Side-chain recognition between a minibinder and a bacterial rRNA maturation factor

The target, a bacterial rRNA maturation factor: MIKVLVAKKNNYPVSVPKIKRVMSKFFTEQGIVSDADVNIMVVGEKEMLRIGRKYLSKKEPIHNVLSFVSGDIKKPFIDPPDRVLHLGDIAVCYPVAVKEACEEGILVEEKVIELLIHGAYHLLGVHHE

The starting minibinder, 63 residues long: MSLSEIGRELRIYYQLISIFAEENPDDDEETRETVREMYRVFLSLFRRETKENPEVLEAFLRQ

Computed backbone of the complex, before any changes:
């Protein structure tokens, strides 16, 4: 079972159940069949700037999505019987998603999901490279 | 991935949750429960990785 944990600010209207369903389906389709989890945080510009400054160059612009792969993805095929595979973390900046959705002429929730899937490909792409 | 890198990844995971929690102290109970679950997952991973590999603990604590 893939557990998708979603933390978001109250004032960012996205459907948590829809995000959980879409992302669980995505990871299953990519071949994740063991018990696993992923953390998703829908954040504002302040949070994303703090994350960027701690882990990236302090002169970079505010990112739309950041993902942080877990060491579990890079480990060999052996899992303990009671172990949940941690896939990694994805943070999406809601105000940046709003701006991009407006520019592209799509719904904000569609853009948020698009960015989450892009971040999820990043988690899995590091594992395949 | 080196044991030192694993320790740094655990620290990143912990600090991401902490940044979110610090910036959203007045969020609803559902969000606070999710954050608590994220910390619980972190603690489980932390205990798992540091029990057999003390270098992971040192890398986590460095900085």
């Amino acid at each position: 079972m893939i557990k998708v944990l979603v933390a978001k600010k109250n004032n960012y209207p996205v459907s948590v159940p829809k995000i959980k369903r879409v992302m669980s389906k995505f990871f299953t389709e990519q071949g994740i069949v063991s018990d696993a989890d992923v953390n998703i945080m829908v954040v504002g510009e302040k949070e994303m700037l703090r994350i960027g400054r701690k882990y990236l160059s302090k002169k970079e612009p505010i990112h739309n999505v950041l993902s942080f792969v877990s060491g579990d993805i890079k480990k060999p095929f052996i899992d303990p019987p009671d172990r949940v595979l941690h896939l990694g973390d994805i943070a999406v900046c809601y105000p940046v998603a709003v701006k991009e959705a407006c520019e592209e002429g799509i719904l904000v929730e569609e853009k948020v999901i698009e960015l989450l899937i892009h971040g999820a490909y990043h988690l899995l792409g590091v594992h395949h490279e | 991935m080196s044991l030192s890198e694993i320790g740094r990844e655990l620290r990143i995971y912990y600090q991401l949750i902490s940044i979110f929690a610090e910036e959203n102290p007045d969020d609803d109970e559902e969000t606070r429960e999710t954050v608590r679950e994220m910390y619980r997952v972190f603690l489980s991973l932390f205990r798992r990785e540091t029990k057999e590999n003390p270098e992971v603990l040192e890398a986590f604590l460095r900085q």

The site spanned several strands of the target and their neighbouring helices and loops. Target residues L5, A7, M41, V43, I51, Y55 and F68 supplied nonpolar surface, accompanied by basic residues such as K9, K46, R50, K54 and R83 and by the acids E47, D72 and D89. The binder presented I12, Y13, L16, I19 and F20 from its first helix, along with several polar side chains, and made further contacts through a loop and its second helix.

All structures and binding outcomes here are computer predictions, not measurements. Each design was made from the best sequence so far, called the template, and compared with it.

Design 1. With E23R introduced, the predicted affinity of the binder for the target fell. In the binder's first helix, E23 had formed salt bridges with target K46 and R50 and rested against E47. The mutant could not be placed reliably on the target, so its contacts were unknown, but repulsion between the arginine and those basic residues was a plausible cause. The starting sequence remained the template.

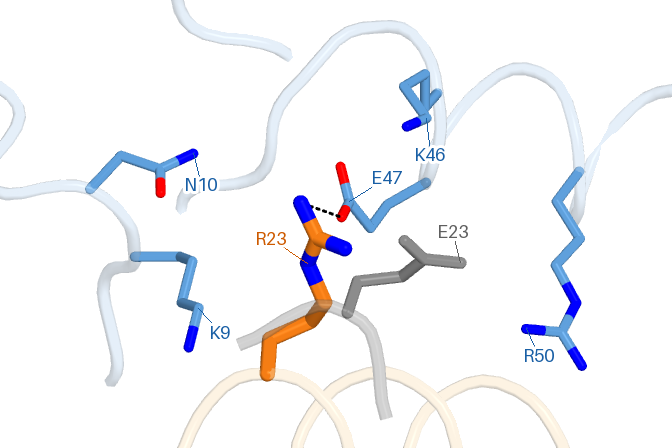
E23R near target K46, E47 and R50, with the old side chain in gray, the new one in orange and target residues in blue. These views use one predicted model apiece and draw its polar contacts as dashes; some don't hold up in repeat predictions, and the text doesn't count them.

Design 2. I12L was evaluated, and this binder was predicted to bind about as strongly as the template. The first-helix isoleucine had touched target Y55 and F68. Leucine kept only Y55, while binder Q15 gained contact with target K54. The position apparently tolerated a differently branched hydrocarbon of the same size, but the mutation was not kept.

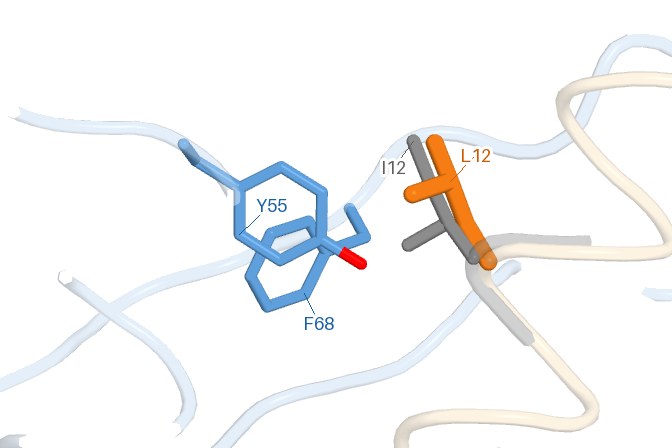
I12L beside target Y55 and F68.

Design 3. The Q15D variant was expected to bind the target far more tightly than the template. Glutamine at this first-helix position had hydrogen-bonded to target Y55. Aspartate preserved that bond, lay against the tyrosine and added a salt bridge with target K54. The gain probably came from pairing a charge without giving up the existing polar partner. This design became the template.

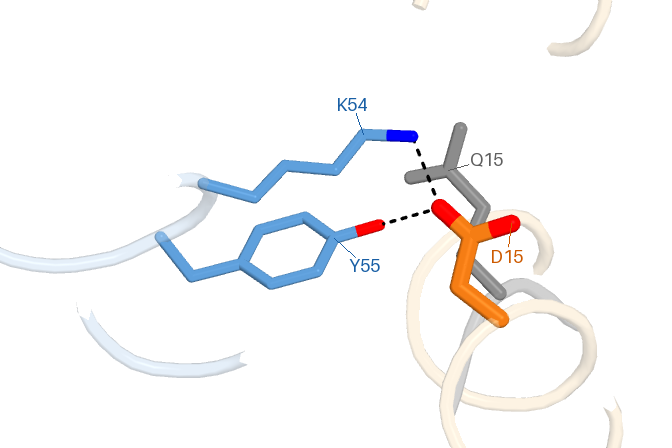
Q15D with target K54 and Y55.

Design 4. With D26P+R48A introduced, computed affinity fell sharply. In the binder's loop, proline lost the slight contact of D26 with target N10. In the second helix, R48 had formed a salt bridge with target D72, hydrogen-bonded to the V84 backbone and lain against R83 despite their like charge; alanine held none of these contacts. That loss offered the readier explanation, although proline could also have constrained the loop. Neither mutation was retained.

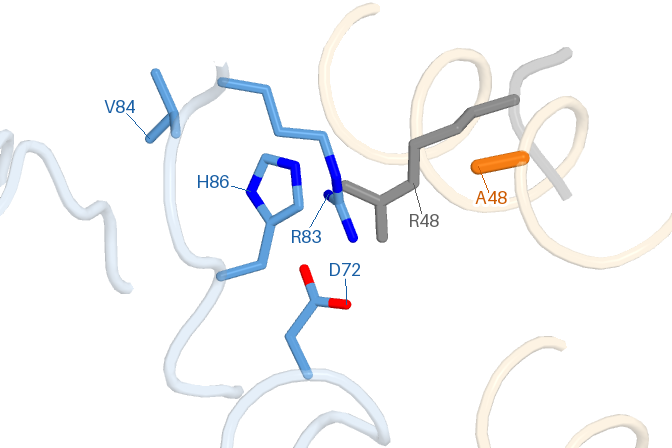
R48A with target D72, R83, V84 and H86.

Design 5. The binder carrying E37R+L45Y was predicted to bind much more weakly than the template. Both positions lay in the second helix, where E37 had paired with target K3 and touched L5, and L45 had met target H86. No dependable bound structure emerged. Charge reversal beside a lysine or crowding by the larger ring could have been responsible, and the pair was dropped.

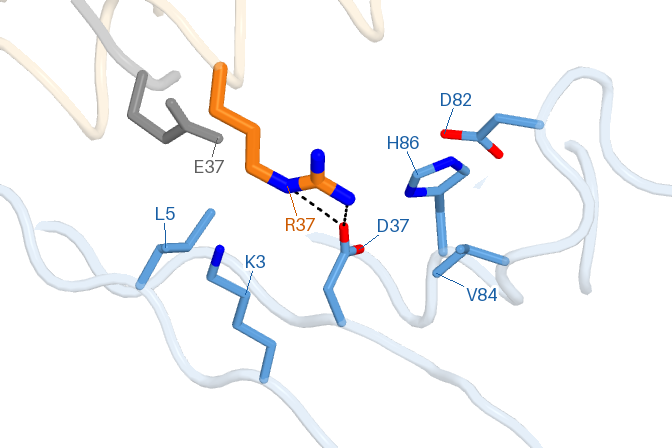
E37R in the vicinity of target K3, L5 and D37.

Design 6. The R8F+E23R variant was expected to bind less tightly than the template. In the first helix, R8 had hydrogen-bonded to the backbone of target Y55, whereas phenylalanine found no lasting partner. Binder R23 made a backbone hydrogen bond to target K9, but the salt bridge with R50 gave way to a positive charge close to both K46 and R50. This fitted the repulsion inferred in design 1, though R8F may have contributed. The template was unchanged.

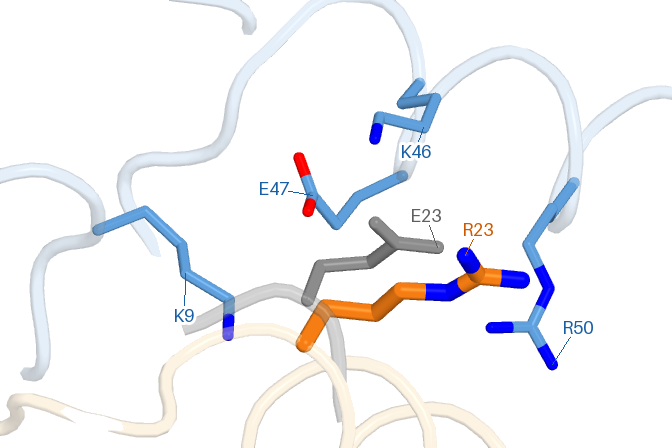
E23R among target K9, K46, E47 and R50.

Design 7. With F20L introduced, predicted affinity held roughly steady. The first-helix phenylalanine had covered target A7, K8 and V43; leucine instead met K9 and M41 and formed a backbone hydrogen bond to K9. Nearby binder residues gained contacts with target K9 and N10, while binder E23 lost its salt bridge with target R50. These changes may have balanced, and F20 was retained.

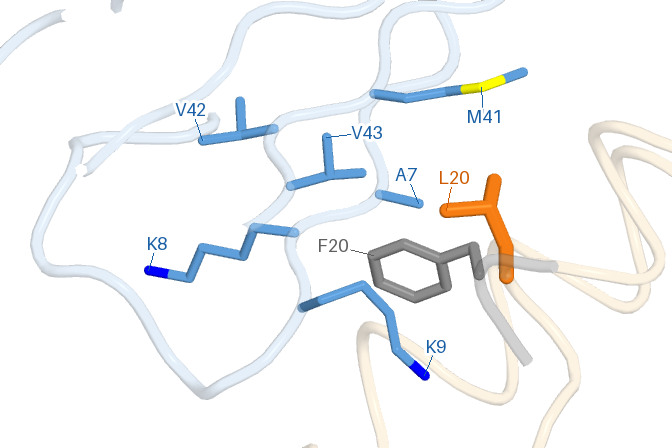
F20L with target A7, K8, K9, M41 and V43.

Design 8. Y13N+I17Y gave a binder modelled as binding far more weakly than the template. Binder Y13 had hydrogen-bonded to target N39 and pressed against N39 and D89, but asparagine only grazed D89. One turn along the first helix, the new Y17 hydrogen-bonded to both and contacted target M41, which isoleucine had scarcely reached. The bridge from binder E23 to target R50 also disappeared. The relocated tyrosine seemed a poor substitute despite its contacts, and both mutations were discarded.

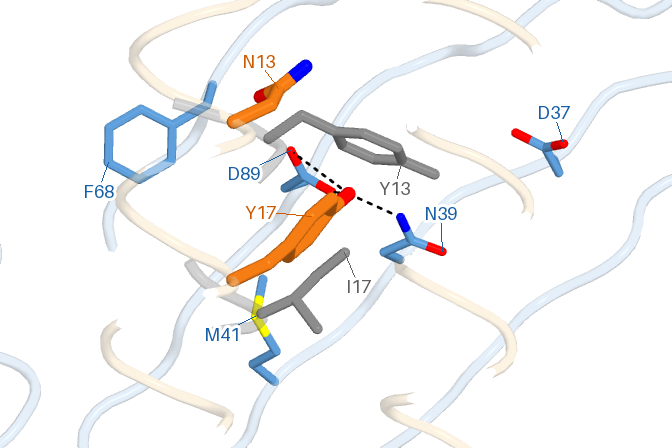
Y13N+I17Y with target N39, M41 and D89.

Design 9. The D27G+D28S variant was expected to bind more tightly than the template. Both loop aspartates had only brushed the target around N10, as did their replacements, and binder T31 lost a hydrogen bond to the backbone of target K8. The contacts therefore did not explain the gain; a more accommodating loop conformation was one possibility. Both mutations joined Q15D in the template.

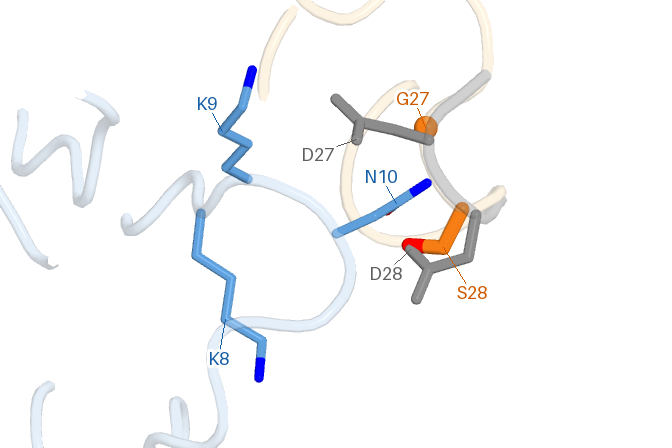
D27G+D28S near target K8, K9 and N10.

Design 10. With I19D+R48S introduced, modelled affinity dropped steeply. First-helix I19 had nestled against target E47, R50 and I51. Aspartate kept only R50, with which it formed a salt bridge, and serine at binder position 48 lost the arginine's contacts. The new ion pair apparently could not offset the combined losses, although the two mutations were not separated. Neither was carried forward.

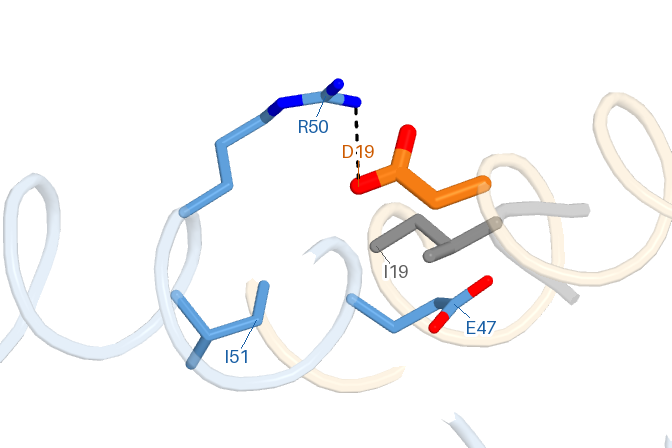
I19D beside target E47, R50 and I51.

Design 11. L16Y+L45M was evaluated, and predicted binding was much weaker than for the template. L16 had occupied the middle of the first helix's binding face, among target M41, I51, F68 and D89, while L45 had touched target H86. The mutant had no reliable placement. A bulkier, more polar tyrosine may have fitted poorly in the space around L16, but an effect of methionine could not be excluded. The template stood.

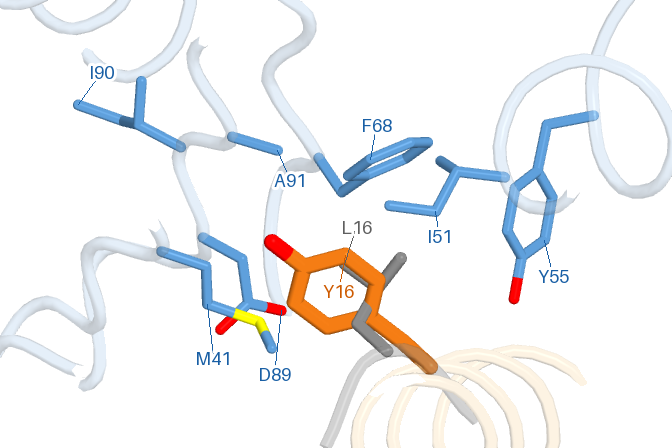
L16Y among target M41, I51, F68 and D89.

Design 12. The R11E+T31E variant was expected to bind far less tightly than the template. In the first helix, E11 replaced a like-charge approach to target K54 with a salt bridge and made a backbone hydrogen bond to Y55. In the second, E31 reached target K9 and the N10 backbone, where threonine had only skimmed K8. These favorable-looking contacts did not account for the result. Binder N24, D26 and T34 each lost a contact, perhaps reflecting a disturbance around the loop. The pair was not kept.

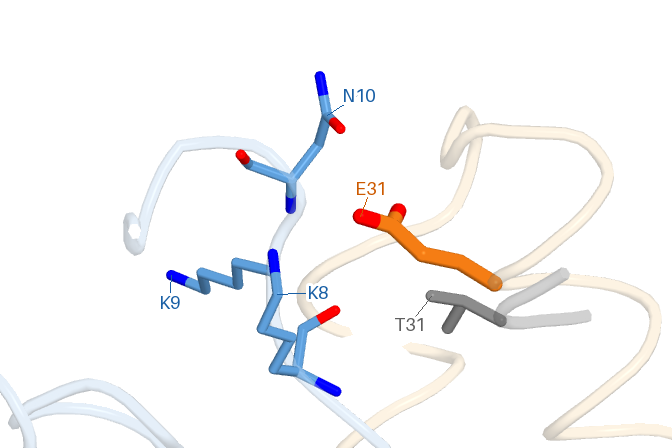
T31E with target K8, K9 and N10.

Design 13. With E23A+G27L introduced, computed affinity declined. Alanine still touched target E47 but could not form the glutamate's salt bridge with R50, and the loop leucine made only glancing contact with target K8 and N10. Either the lost charge or reduced loop flexibility might have mattered. The template kept E23 and G27.

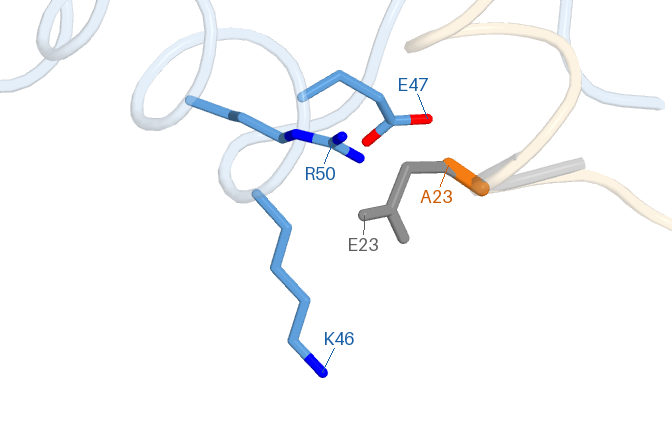
E23A near target K46, E47 and R50.

Design 14. The binder with I19V+F20W was predicted to bind far more weakly than the template. These first-helix neighbours had spanned two parts of the target, I19 meeting helical E47, R50 and I51, and F20 meeting strand residues A7, K8 and V43. The mutant's bound arrangement was uncertain. Shrinking one side chain while enlarging the next plausibly spoiled the fit, and both mutations were set aside.

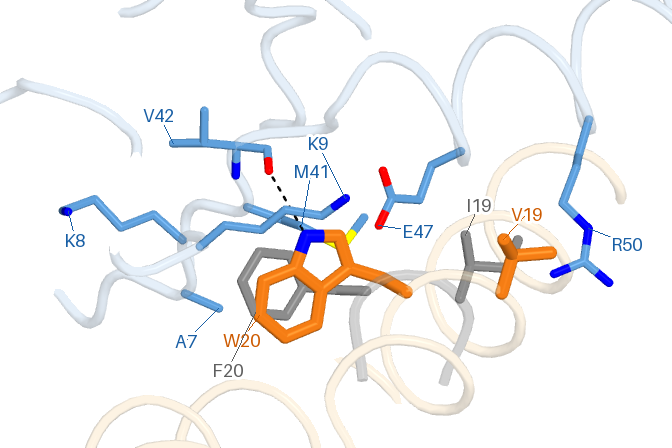
I19V+F20W with target A7, K8, M41, E47 and R50.

Design 15. The R48K variant was expected to bind less tightly than the template. Lysine preserved the positive charge and still lay against target R83, but lacked the salt bridge with D72 and the hydrogen bond to the V84 backbone. Charge alone thus seemed insufficient at this second-helix position, where arginine offered longer reach and a broad hydrogen-bonding group. R48 was retained.

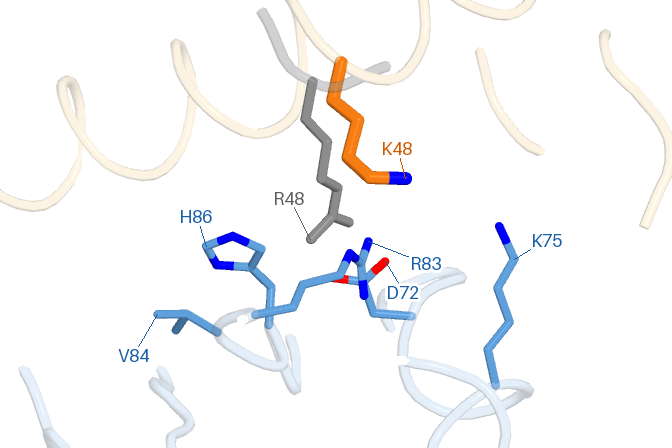
R48K beside target D72, R83 and V84.

Design 16. With T34S+V41N introduced, predicted affinity rose. In the second helix, T34 had rested on target L5, V6 and A7, whereas serine hydrogen-bonded to the V6 backbone. Binder position 41 remained marginal to the interface, and Y13 gained packing and a hydrogen bond with target H86 while losing contact with D89. Satisfying a backbone group on the target strand may have helped, but neither mutation was tested alone. Both were kept.

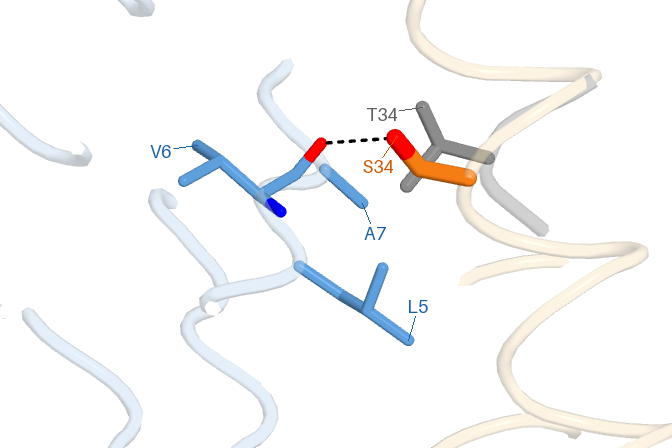
T34S alongside target L5, V6 and A7.

The best design overall carried Q15D+D27G+D28S+T34S+V41N. Its interface was modelled with confidence, and it was predicted to bind far more tightly than the starting binder.

Its sequence: MSLSEIGRELRIYYDLISIFAEENPDGSEETRESVREMYRNFLSLFRRETKENPEVLEAFLRQ

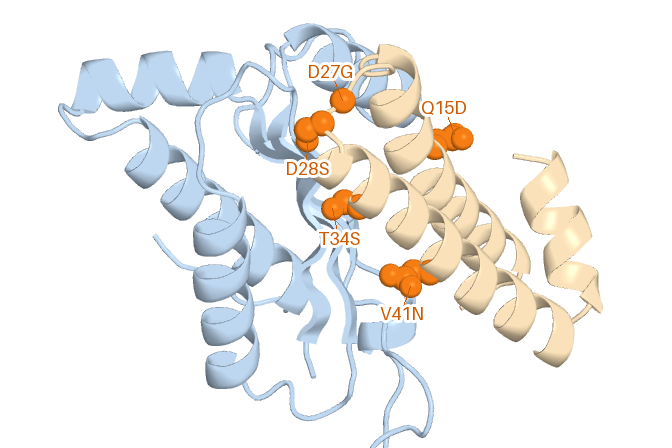
The final complex, with the target in pale blue, the binder in pale orange and side chains that differ from the start as orange spheres.

The predictions favored a nonpolar face on the binder's first helix, formed by I12, L16, I19 and F20, with tyrosine at 13. Leucine was tolerated at 12 and 20. Beside this face they favored acids opposite the target's basic helix: aspartate at 15 for K54 and Y55, the clearest single gain, and glutamate at 23 near R50, although design 7 lost that bridge at no net cost. Arginine was preferred to lysine at binder position 48, even though its bridge to target D72 was absent from the final model. Glycine and serine at 27 and 28, and serine and asparagine at 34 and 41, were favored as pairs.

The predictions argued against arginine at binder position 23. On the less direct evidence of paired mutations, they also disfavored larger aromatics at 16 and 20, smaller or charged residues at 19, moving the tyrosine from 13 to 17, charge reversal at 37 and short side chains at 48. New salt bridges and hydrogen bonds did not by themselves ensure tighter predicted binding when established contacts were lost.